# Designing a minibinder against a DUF4296 domain-containing protein

A tryptophan lies in the site considered here, one helical turn from a phenylalanine, on a largely helical surface edged with polar and charged side chains. The target is a DUF4296 domain-containing protein from the Bacteroidota/Chlorobiota group. Every structure and binding change described here comes from computational modeling, and none has been measured.

Target sequence: MSKVKSQKTVPNLIRDQKSYSFLIFLFFFMFACDKGPPIPEKTFLKIYVDLLIVQDTTTVNNYSIDSVRAIVLSRHNISENQYDEMISYYNSQPEKWIAFFDTATVYVEQLKKEAEKQP

Starting binder sequence: NILDFFESKVDEIEKSPFSKEEKKKIFRSLMKFFLLVVSEAPKSLSGEELKKFDERAQKLKKKIFKNMQ

This is the structural model for those sequences.
Amino acid sequence: MSKVKSQKTVPNLIRDQKSYSFLIFLFFFMFACDKGPPIPEKTFLKIYVDLLIVQDTTTVNNYSIDSVRAIVLSRHNISENQYDEMISYYNSQPEKWIAFFDTATVYVEQLKKEAEKQP
Amino acid sequence: NILDFFESKVDEIEKSPFSKEEKKKIFRSLMKFFLLVVSEAPKSLSGEELKKFDERAQKLKKKIFKNMQ
């Protein structure tokens, strides 16, 4: 009688109970760990380099910097606001820009090596 | 034009609130990246366009170098 509407799906309940507690904790921890960038730094690096590549490969000089940025951001499903927040994130400390450009140099060197080896 | 992109970034760093010493460090890293990127960009340009690109890139290189001092 006390179990008229009780849910007897014990496997779901056990898995959900442990998973929810652990996942909720991980979710809050990840969310509250720090004010992380709105875009993962590795993703932003690719966007930044992609901006340069598109600028370089555009033979028709009809496109402004703003137009190129809009095209590249749209390809990555990133808003102008998210891009501006990333710029602010890097502007928060000079060490972030230093690390960014050092990493970008390595990344472009890798792209160059890959392009030289592929037909 | 990639030189427009780098010129804009140089101006942004110059106007930033970072200290002069912090800016010098950023410009040192930017110089490495700039030299790598501009070494690749001219390969798609013709002789006259290449000459103009090189002249403009050299001016920007000097500006970055001055900021690294």

The 69-residue binder meets the target with two helices and the loop between them. Its first helix lies along the target's Tyr48, Leu51, Leu52 and Gln55. The loop places Phe18 against the target's Pro94 and Trp97, and the second helix runs from there across the target's Phe101 to Lys112. Each design is made from the best one so far, called the template, and is compared with it.

## 1. Glu12 to Met

The modeled complex suggests that changing Glu12 to Met loosens binding to the target. The glutamate, on the binder's first helix, only grazes the target's Ile87 and Asn91, whereas methionine settles against the target's Trp97. Nearby, the binder's Lys9 exchanges the target's Phe101 for Tyr48, and its Ile2 picks up the target's Leu52. Methionine against an aromatic ring is usually favorable, so the contacts offer no clear explanation. The starting design remains the template.

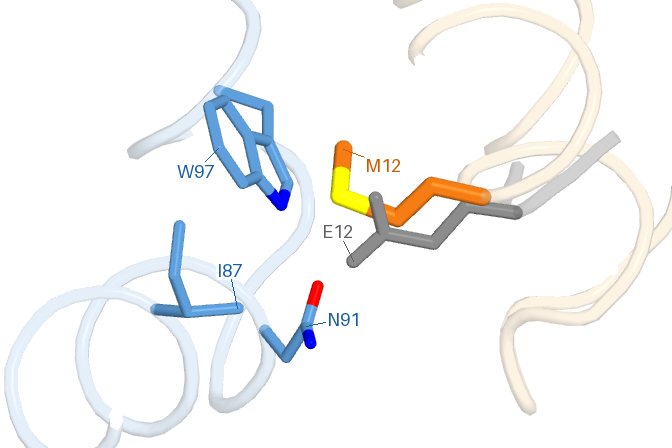
Glu12 to Met beside the target's Ile87, Asn91 and Trp97, with the old side chain in gray, the new one in orange and target residues in blue. These views use one predicted model apiece and draw its polar contacts as dashes; the text follows the consensus of the predictions, so the two can differ.

## 2. Phe5 to Ile

Phe5 to Ile seems to enhance the predicted affinity. On the first helix, phenylalanine rests against the target's Tyr48, Leu51 and Leu52. Isoleucine gives up Tyr48, keeps both leucines and adds the target's Gln55 and Ile65. The binder's Ile2, Lys9 and Phe33 also gain contacts, with the target's Leu52, Trp97 and Tyr48 respectively. A compact, branched side chain may fit this aliphatic patch better than a flat ring, letting both helices settle. This design becomes the template.

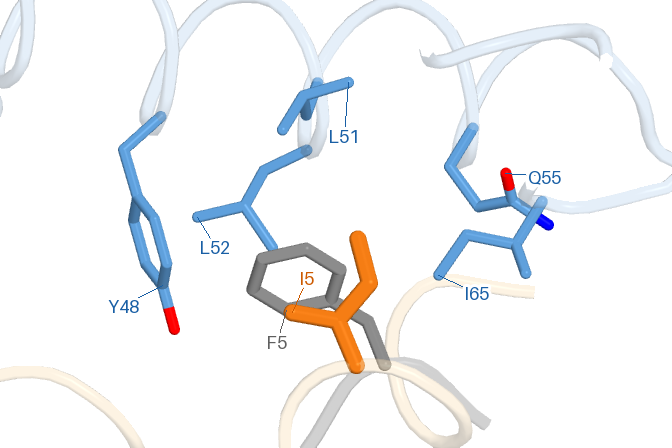
Phe5 to Ile with the target's Tyr48, Leu51, Leu52, Gln55 and Ile65.

## 3. Glu22 to Arg and Lys25 to Gly

In this model, Glu22 to Arg together with Lys25 to Gly appears to leave the binder much worse at binding the target. Both sit early in the second helix. Arginine keeps the glutamate's contact with the target's Pro94 and adds a salt bridge to the target's Glu95, but glycine gives up most of the lysine's contact with the target's Ile98. Glycine also tends to destabilize helices, which could outweigh an exposed salt bridge. The effects cannot be separated, and neither substitution is kept.

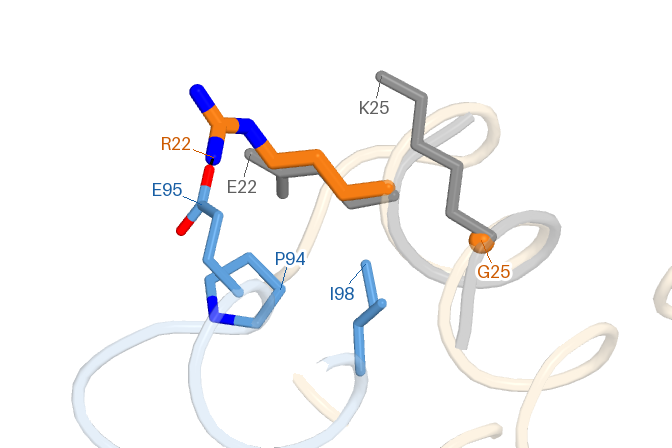
Glu22 to Arg and Lys25 to Gly with the target's Pro94, Glu95 and Ile98.

## 4. Ile5 to Val and Phe18 to Gln

Introducing Ile5 to Val and Phe18 to Gln is predicted to lower binding sharply. Valine still reaches the target's Leu52 and Ile65 but falls short of Leu51 and Gln55. In the binder's loop, phenylalanine had covered the target's Asn91, Gln93, Pro94 and Trp97, while glutamine retains Pro94 and hydrogen bonds to the backbone of Asn91. Both substitutions remove nonpolar surface, and either or both could be responsible. The template is unchanged.

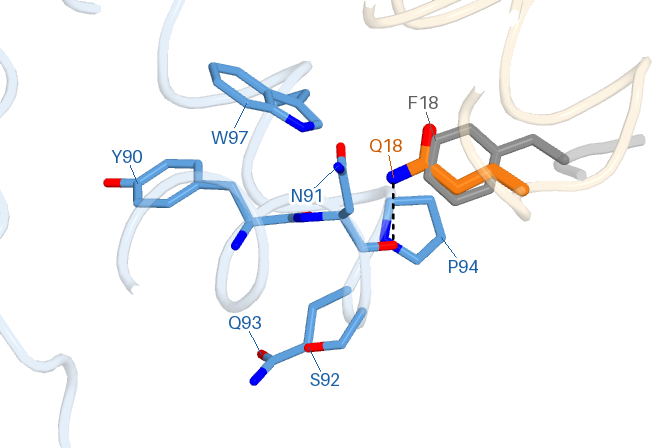
Phe18 to Gln beside the target's stretch from Tyr90 to Pro94, along with Trp97.

## 5. Ile26 to Val

If Ile26 is changed to Val, the binder is expected to bind about equally well. From the second helix, isoleucine contacts the target's Pro94, Trp97, Ile98 and Phe101, and valine loses only Phe101. That ring also has the binder's Leu30 and Phe33 against it, which may be why one methyl group can be spared. The template keeps Ile26.

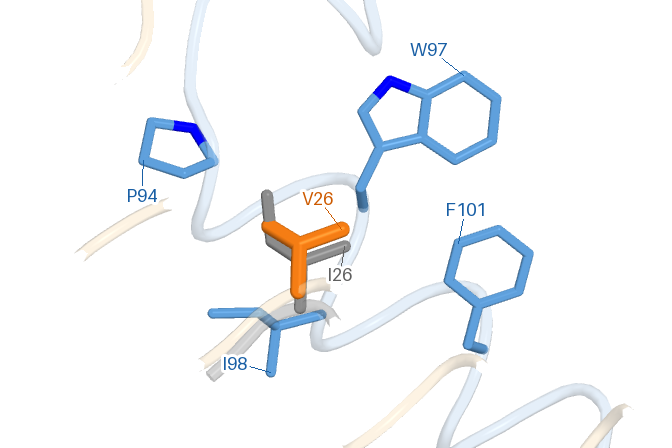
Ile26 to Val with the target's Pro94, Trp97, Ile98 and Phe101.

## 6. Phe33 to Trp

The modeling suggests that Phe33 to Trp greatly weakens binding. This second-helix phenylalanine sits among the target's Tyr48, Leu52, Phe101 and Ala104, and makes a backbone hydrogen bond to the target's Thr105. With tryptophan, the binder cannot be placed reliably, so there are no new contacts to interpret. The pocket probably has little room for anything larger than a phenyl ring. Phe33 stays.

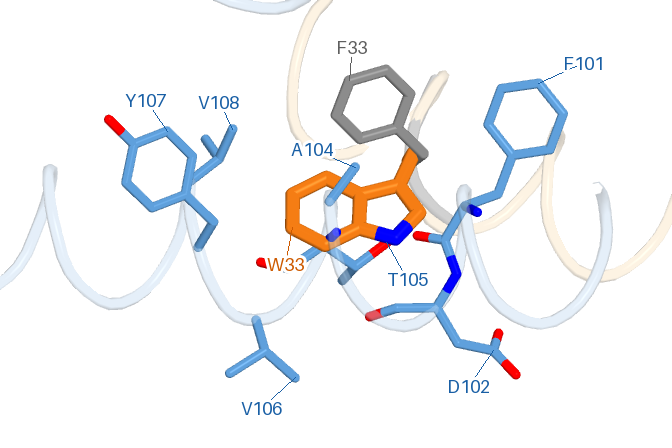
Phe33 to Trp, laid onto the earlier design's pose, with the target's Phe101, Asp102 and Ala104 through Val108.

## 7. Leu45 to Tyr

Leu45 to Tyr seems to leave the predicted affinity essentially intact. The leucine lies in a binder loop beyond the second helix and has no consistent partner on the target. Tyrosine just brushes the target's Asp56, presumably burying too little surface to matter. It is not carried forward.

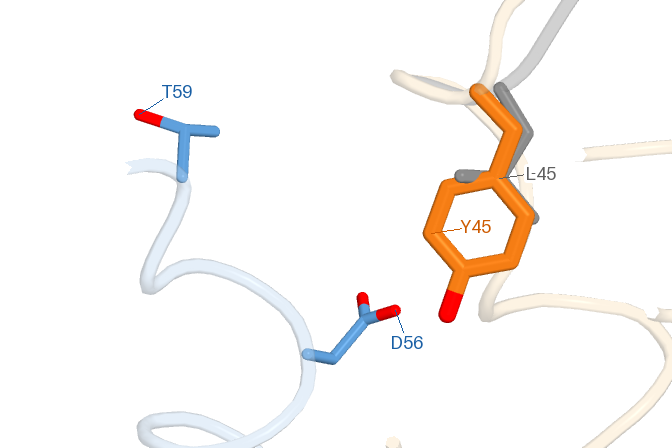
Leu45 to Tyr near the target's Asp56 and Thr59.

## 8. Phe33 to Tyr

In the model, Phe33 to Tyr leaves the binder far worse at binding the target. Tyrosine keeps the contacts with the target's Tyr48, Leu52, Phe101 and Ala104, as well as the backbone hydrogen bond to Thr105, so the contacts alone do not explain the result. The added hydroxyl may be crowded, or stripped of water without finding a partner. Crowding would also fit the tryptophan result. The template retains phenylalanine.

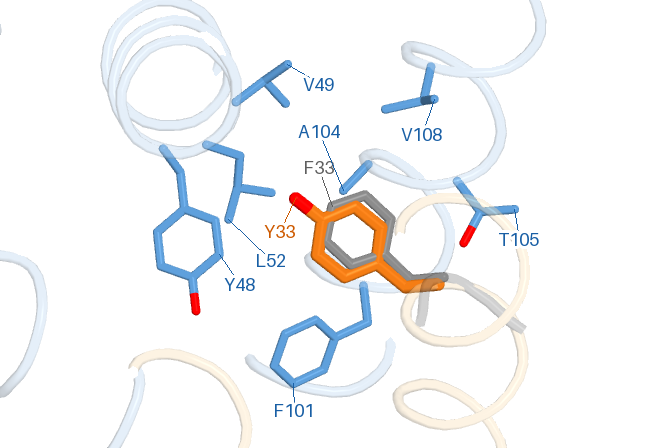
Phe33 to Tyr among the target's Tyr48, Val49, Leu52, Phe101, Ala104, Thr105 and Val108.

## 9. Leu30 to Lys

Introducing Lys in place of Leu30 is expected to lower binding severely. The leucine, midway along the second helix, leans on the target's Phe101, and with lysine the model settles on no dependable arrangement of the complex. A charge here would probably be costly to bury, and it might also disturb the binder's own helix packing. Leu30 is retained.

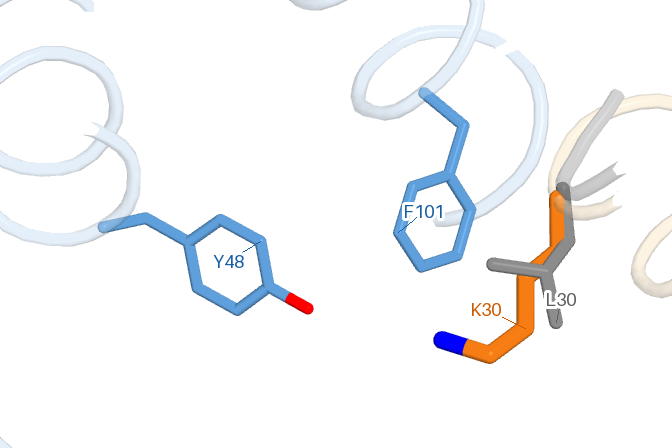
Leu30 to Lys with the target's Tyr48 and Phe101.

## 10. Ile2 to Val and Lys9 to Gln

If Ile2 becomes Val and Lys9 becomes Gln, the binder is predicted to bind better. Both are on the first helix. Valine keeps the target's Leu52 and Asp56 but lets go of Gln55. Glutamine preserves the lysine's contacts with the target's Trp97 and Phe101 and adds a hydrogen bond to Tyr48. The binder's Asp4 now hydrogen bonds to the target's Gln55, and its Asn1 pairs with that residue backbone to backbone.

A neutral amide may suit these aromatic surroundings better than a charge, although this design alone cannot divide the credit. Both substitutions enter the template.

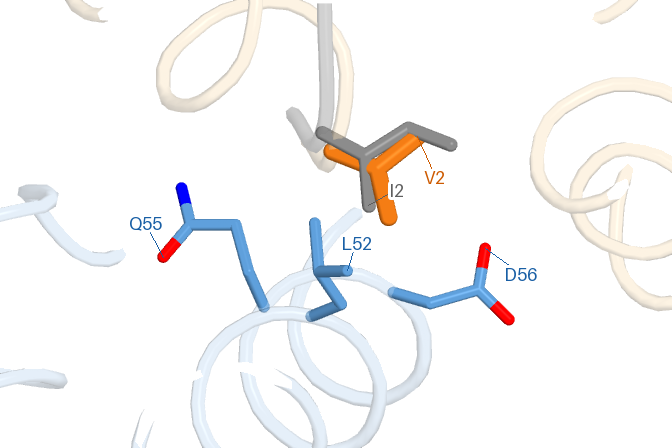
Ile2 to Val with the target's Leu52, Gln55 and Asp56.

## 11. Asn1 to Asp

The modeled complex suggests that Asn1 to Asp loosens binding. At the binder's N-terminus, aspartate still makes a backbone hydrogen bond to the target's Gln55, though no longer backbone to backbone. The binder's Asp4 loses its bond to that glutamine, and its Val2 comes away from the target's Asp56. One plausible cause is repulsion between the new carboxylate and Asp56. The template is unchanged.

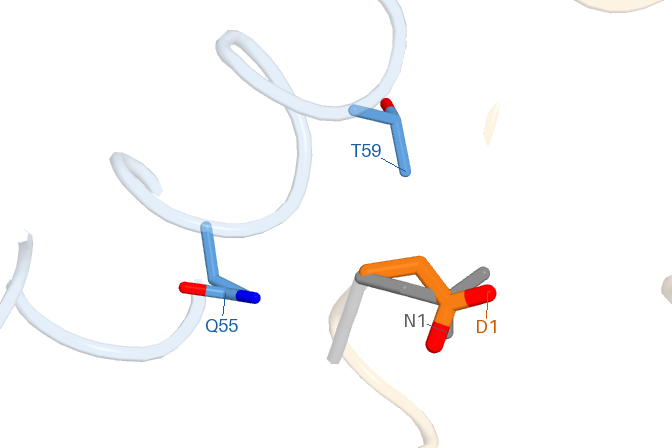
Asn1 to Asp near the target's Gln55 and Thr59.

## 12. Phe6 to Val

Phe6 to Val seems to diminish the computed affinity. The phenylalanine extends from the first helix to the target's Leu52, which valine can scarcely reach. The binder's Phe33 also loses a contact it has in this template with the target's Val108. The large ring may both cover Leu52 and help position the second helix. Phe6 stays.

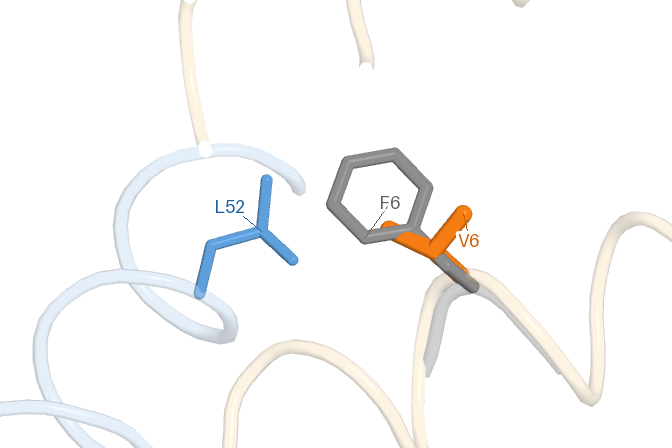
Phe6 to Val beside the target's Leu52.

## 13. Val2 to Leu

In this model, Val2 to Leu appears to leave the binder no better or worse at binding. Leucine keeps the contact with the target's Asp56 but loses Leu52, which the binder's Ile5, Phe6 and Phe33 also cover. This position at the start of the helix seems to tolerate different aliphatic shapes. The template keeps valine.

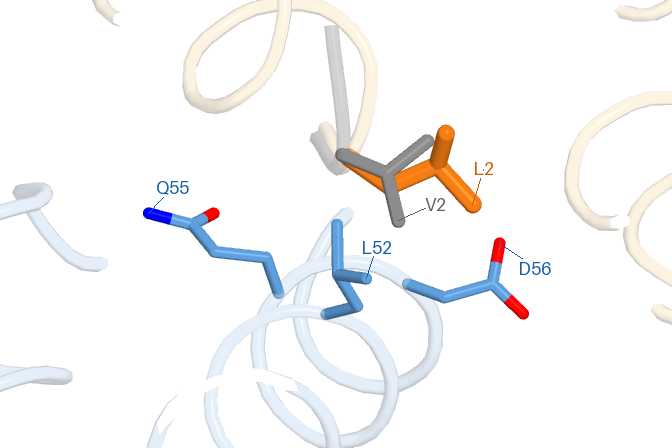
Val2 to Leu with the target's Leu52, Gln55 and Asp56.

## 14. Phe33 to Tyr in the current template

Introducing Phe33 to Tyr, now alongside Val2 and Gln9, is again predicted to lower binding sharply. The ring stays among the target's Tyr48, Leu52, Phe101 and Ala104 but loses Val108, and the binder's Phe6 comes off the target's Leu52. A similar penalty in both backgrounds strengthens the inference that this pocket is snug and prefers a plain nonpolar ring. The substitution is dropped.

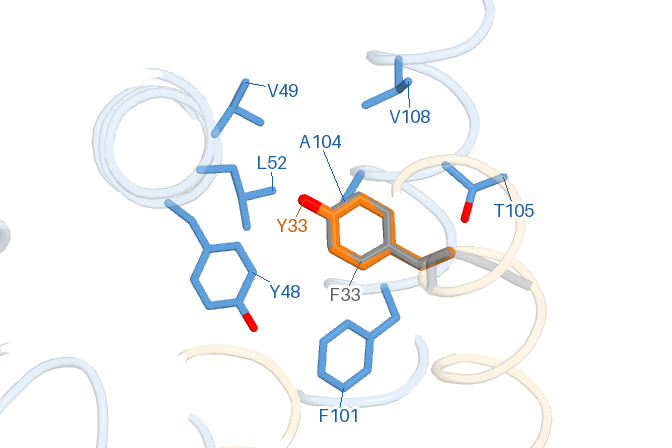
Phe33 to Tyr with the target's Tyr48, Val49, Leu52, Phe101, Ala104, Thr105 and Val108.

## 15. Asn1 to Ser

If Asn1 is changed to Ser, the binder is expected to bind the target better. Serine makes a backbone hydrogen bond to the target's Gln55 in place of the backbone-to-backbone pairing, and the binder's Asp4 loses its bond to that residue. Aspartate did the same with the opposite outcome, so these contacts explain neither result. Serine is small, uncharged and a good helix cap, a combination that may suit this spot. This design becomes the template.

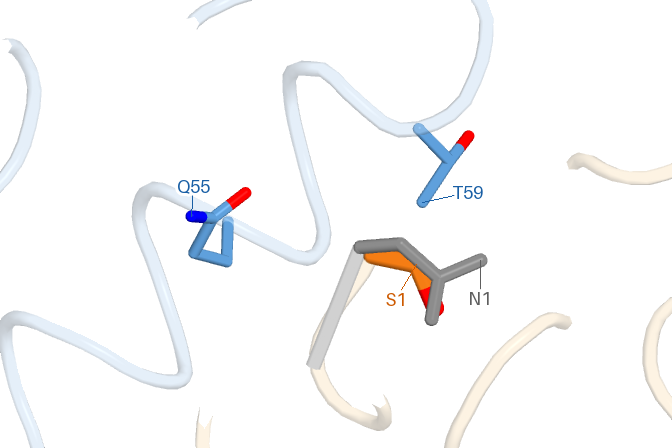
Asn1 to Ser near the target's Gln55 and Thr59.

## 16. Ser1 to Tyr

The modeling suggests that Ser1 to Tyr loosens binding considerably. Tyrosine lies against the target's Gln55, but the backbone hydrogen bond is gone. The binder's Val2 also loses the target's Asp56, and its Ile5 loses contacts it has in this template with the target's Tyr48 and Gln55. The bulky ring probably displaces the start of the first helix. Ser1 is retained.

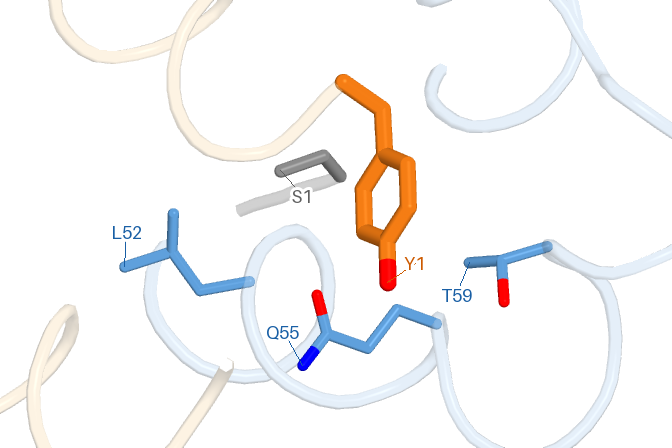
Ser1 to Tyr with the target's Leu52, Gln55 and Thr59.

## 17. Ala41 to Ser

Ala41 to Ser seems to leave the modeled affinity about where it was. The alanine, in the loop just after the second helix, makes only glancing contact with the target's Asp56, and serine forms a hydrogen bond to it. At the interface's edge, such a bond may simply replace one with water. The template keeps alanine.

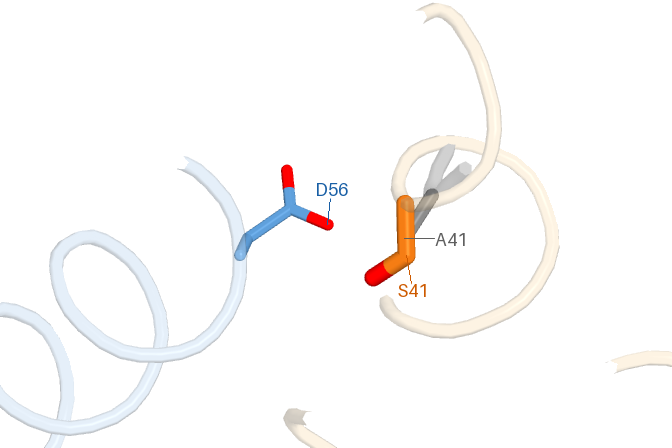
Ala41 to Ser beside the target's Asp56.

## 18. Val2 to Ile

In the model, returning Val2 to Ile makes the binder neither noticeably better nor worse. Both side chains contact the target's Leu52 and Asp56, and the binder's Val37 now reaches Leu52 too. Since this reversal costs little, the predicted gain in design 10 probably owes more to Gln9, though residue 1 has changed since then. Valine stays.

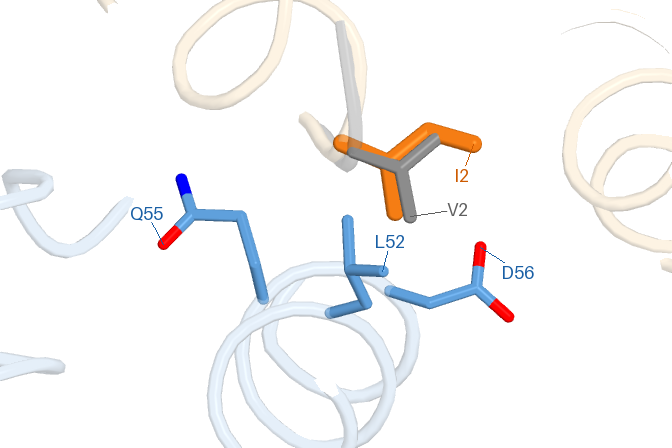
Val2 to Ile with the target's Leu52, Gln55 and Asp56.

## 19. Ala41 to Met

Introducing Ala41 to Met is predicted to leave binding much the same. Where alanine only skims the target's Asp56, methionine extends across Leu52, Ile53 and Asp56. The binder's Val37 gains the target's Leu52, while its Ser1 loses the backbone hydrogen bond to the target's Gln55. These changes may offset each other, or, as serine also suggests, this peripheral position may contribute little. The substitution is not kept.

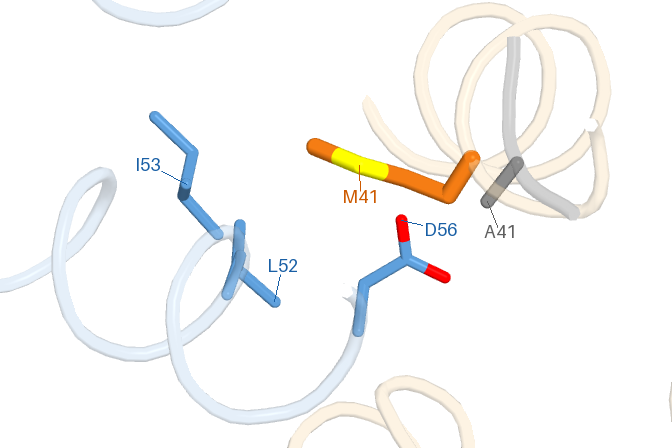
Ala41 to Met with the target's Leu52, Ile53 and Asp56.

## The resulting binder

Design 15 is the best overall, carrying Asn1 to Ser, Ile2 to Val, Phe5 to Ile and Lys9 to Gln. It is predicted to bind far better than the starting design, and its interface is modeled with confidence.

Final binder sequence: SVLDIFESQVDEIEKSPFSKEEKKKIFRSLMKFFLLVVSEAPKSLSGEELKKFDERAQKLKKKIFKNMQ

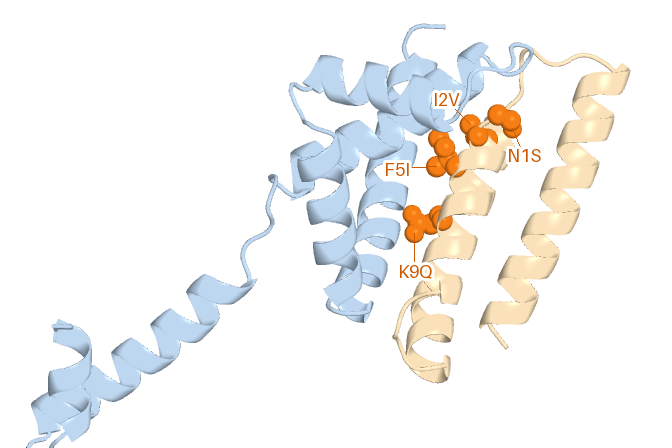
The whole final complex, with the target in pale blue, the binder in pale orange and the side chains that differ from the start as orange spheres.

## What this target wants from a binder

The predictions favor close nonpolar packing around the target's Leu52 and Phe101. On the binder, that means phenylalanine at 33, leucine at 30, a large hydrophobic side chain at 6 and isoleucine rather than phenylalanine at 5. Phe18 over the target's Pro94 and Trp97, and Lys25 against its Ile98, look worth keeping, although each was changed only as part of a pair. The binder's Ser29 hydrogen bond to the target's Asp102, its Leu36 packing and its Glu40 salt bridge to the target's Lys112 persist but were never tested.

Along the binder's first helix, the predictions favor a small, neutral serine at 1 and probably glutamine at 9, where it can hydrogen bond to the target's Tyr48. Positions 2 and 26 accept the aliphatic alternatives tried, and extra contacts from 41 or 45 bring no clear predicted gain. The changes to avoid, on these predictions, are a larger or more polar ring at 33, lysine at 30, valine at 6, methionine at 12, and an acidic or bulky residue at 1.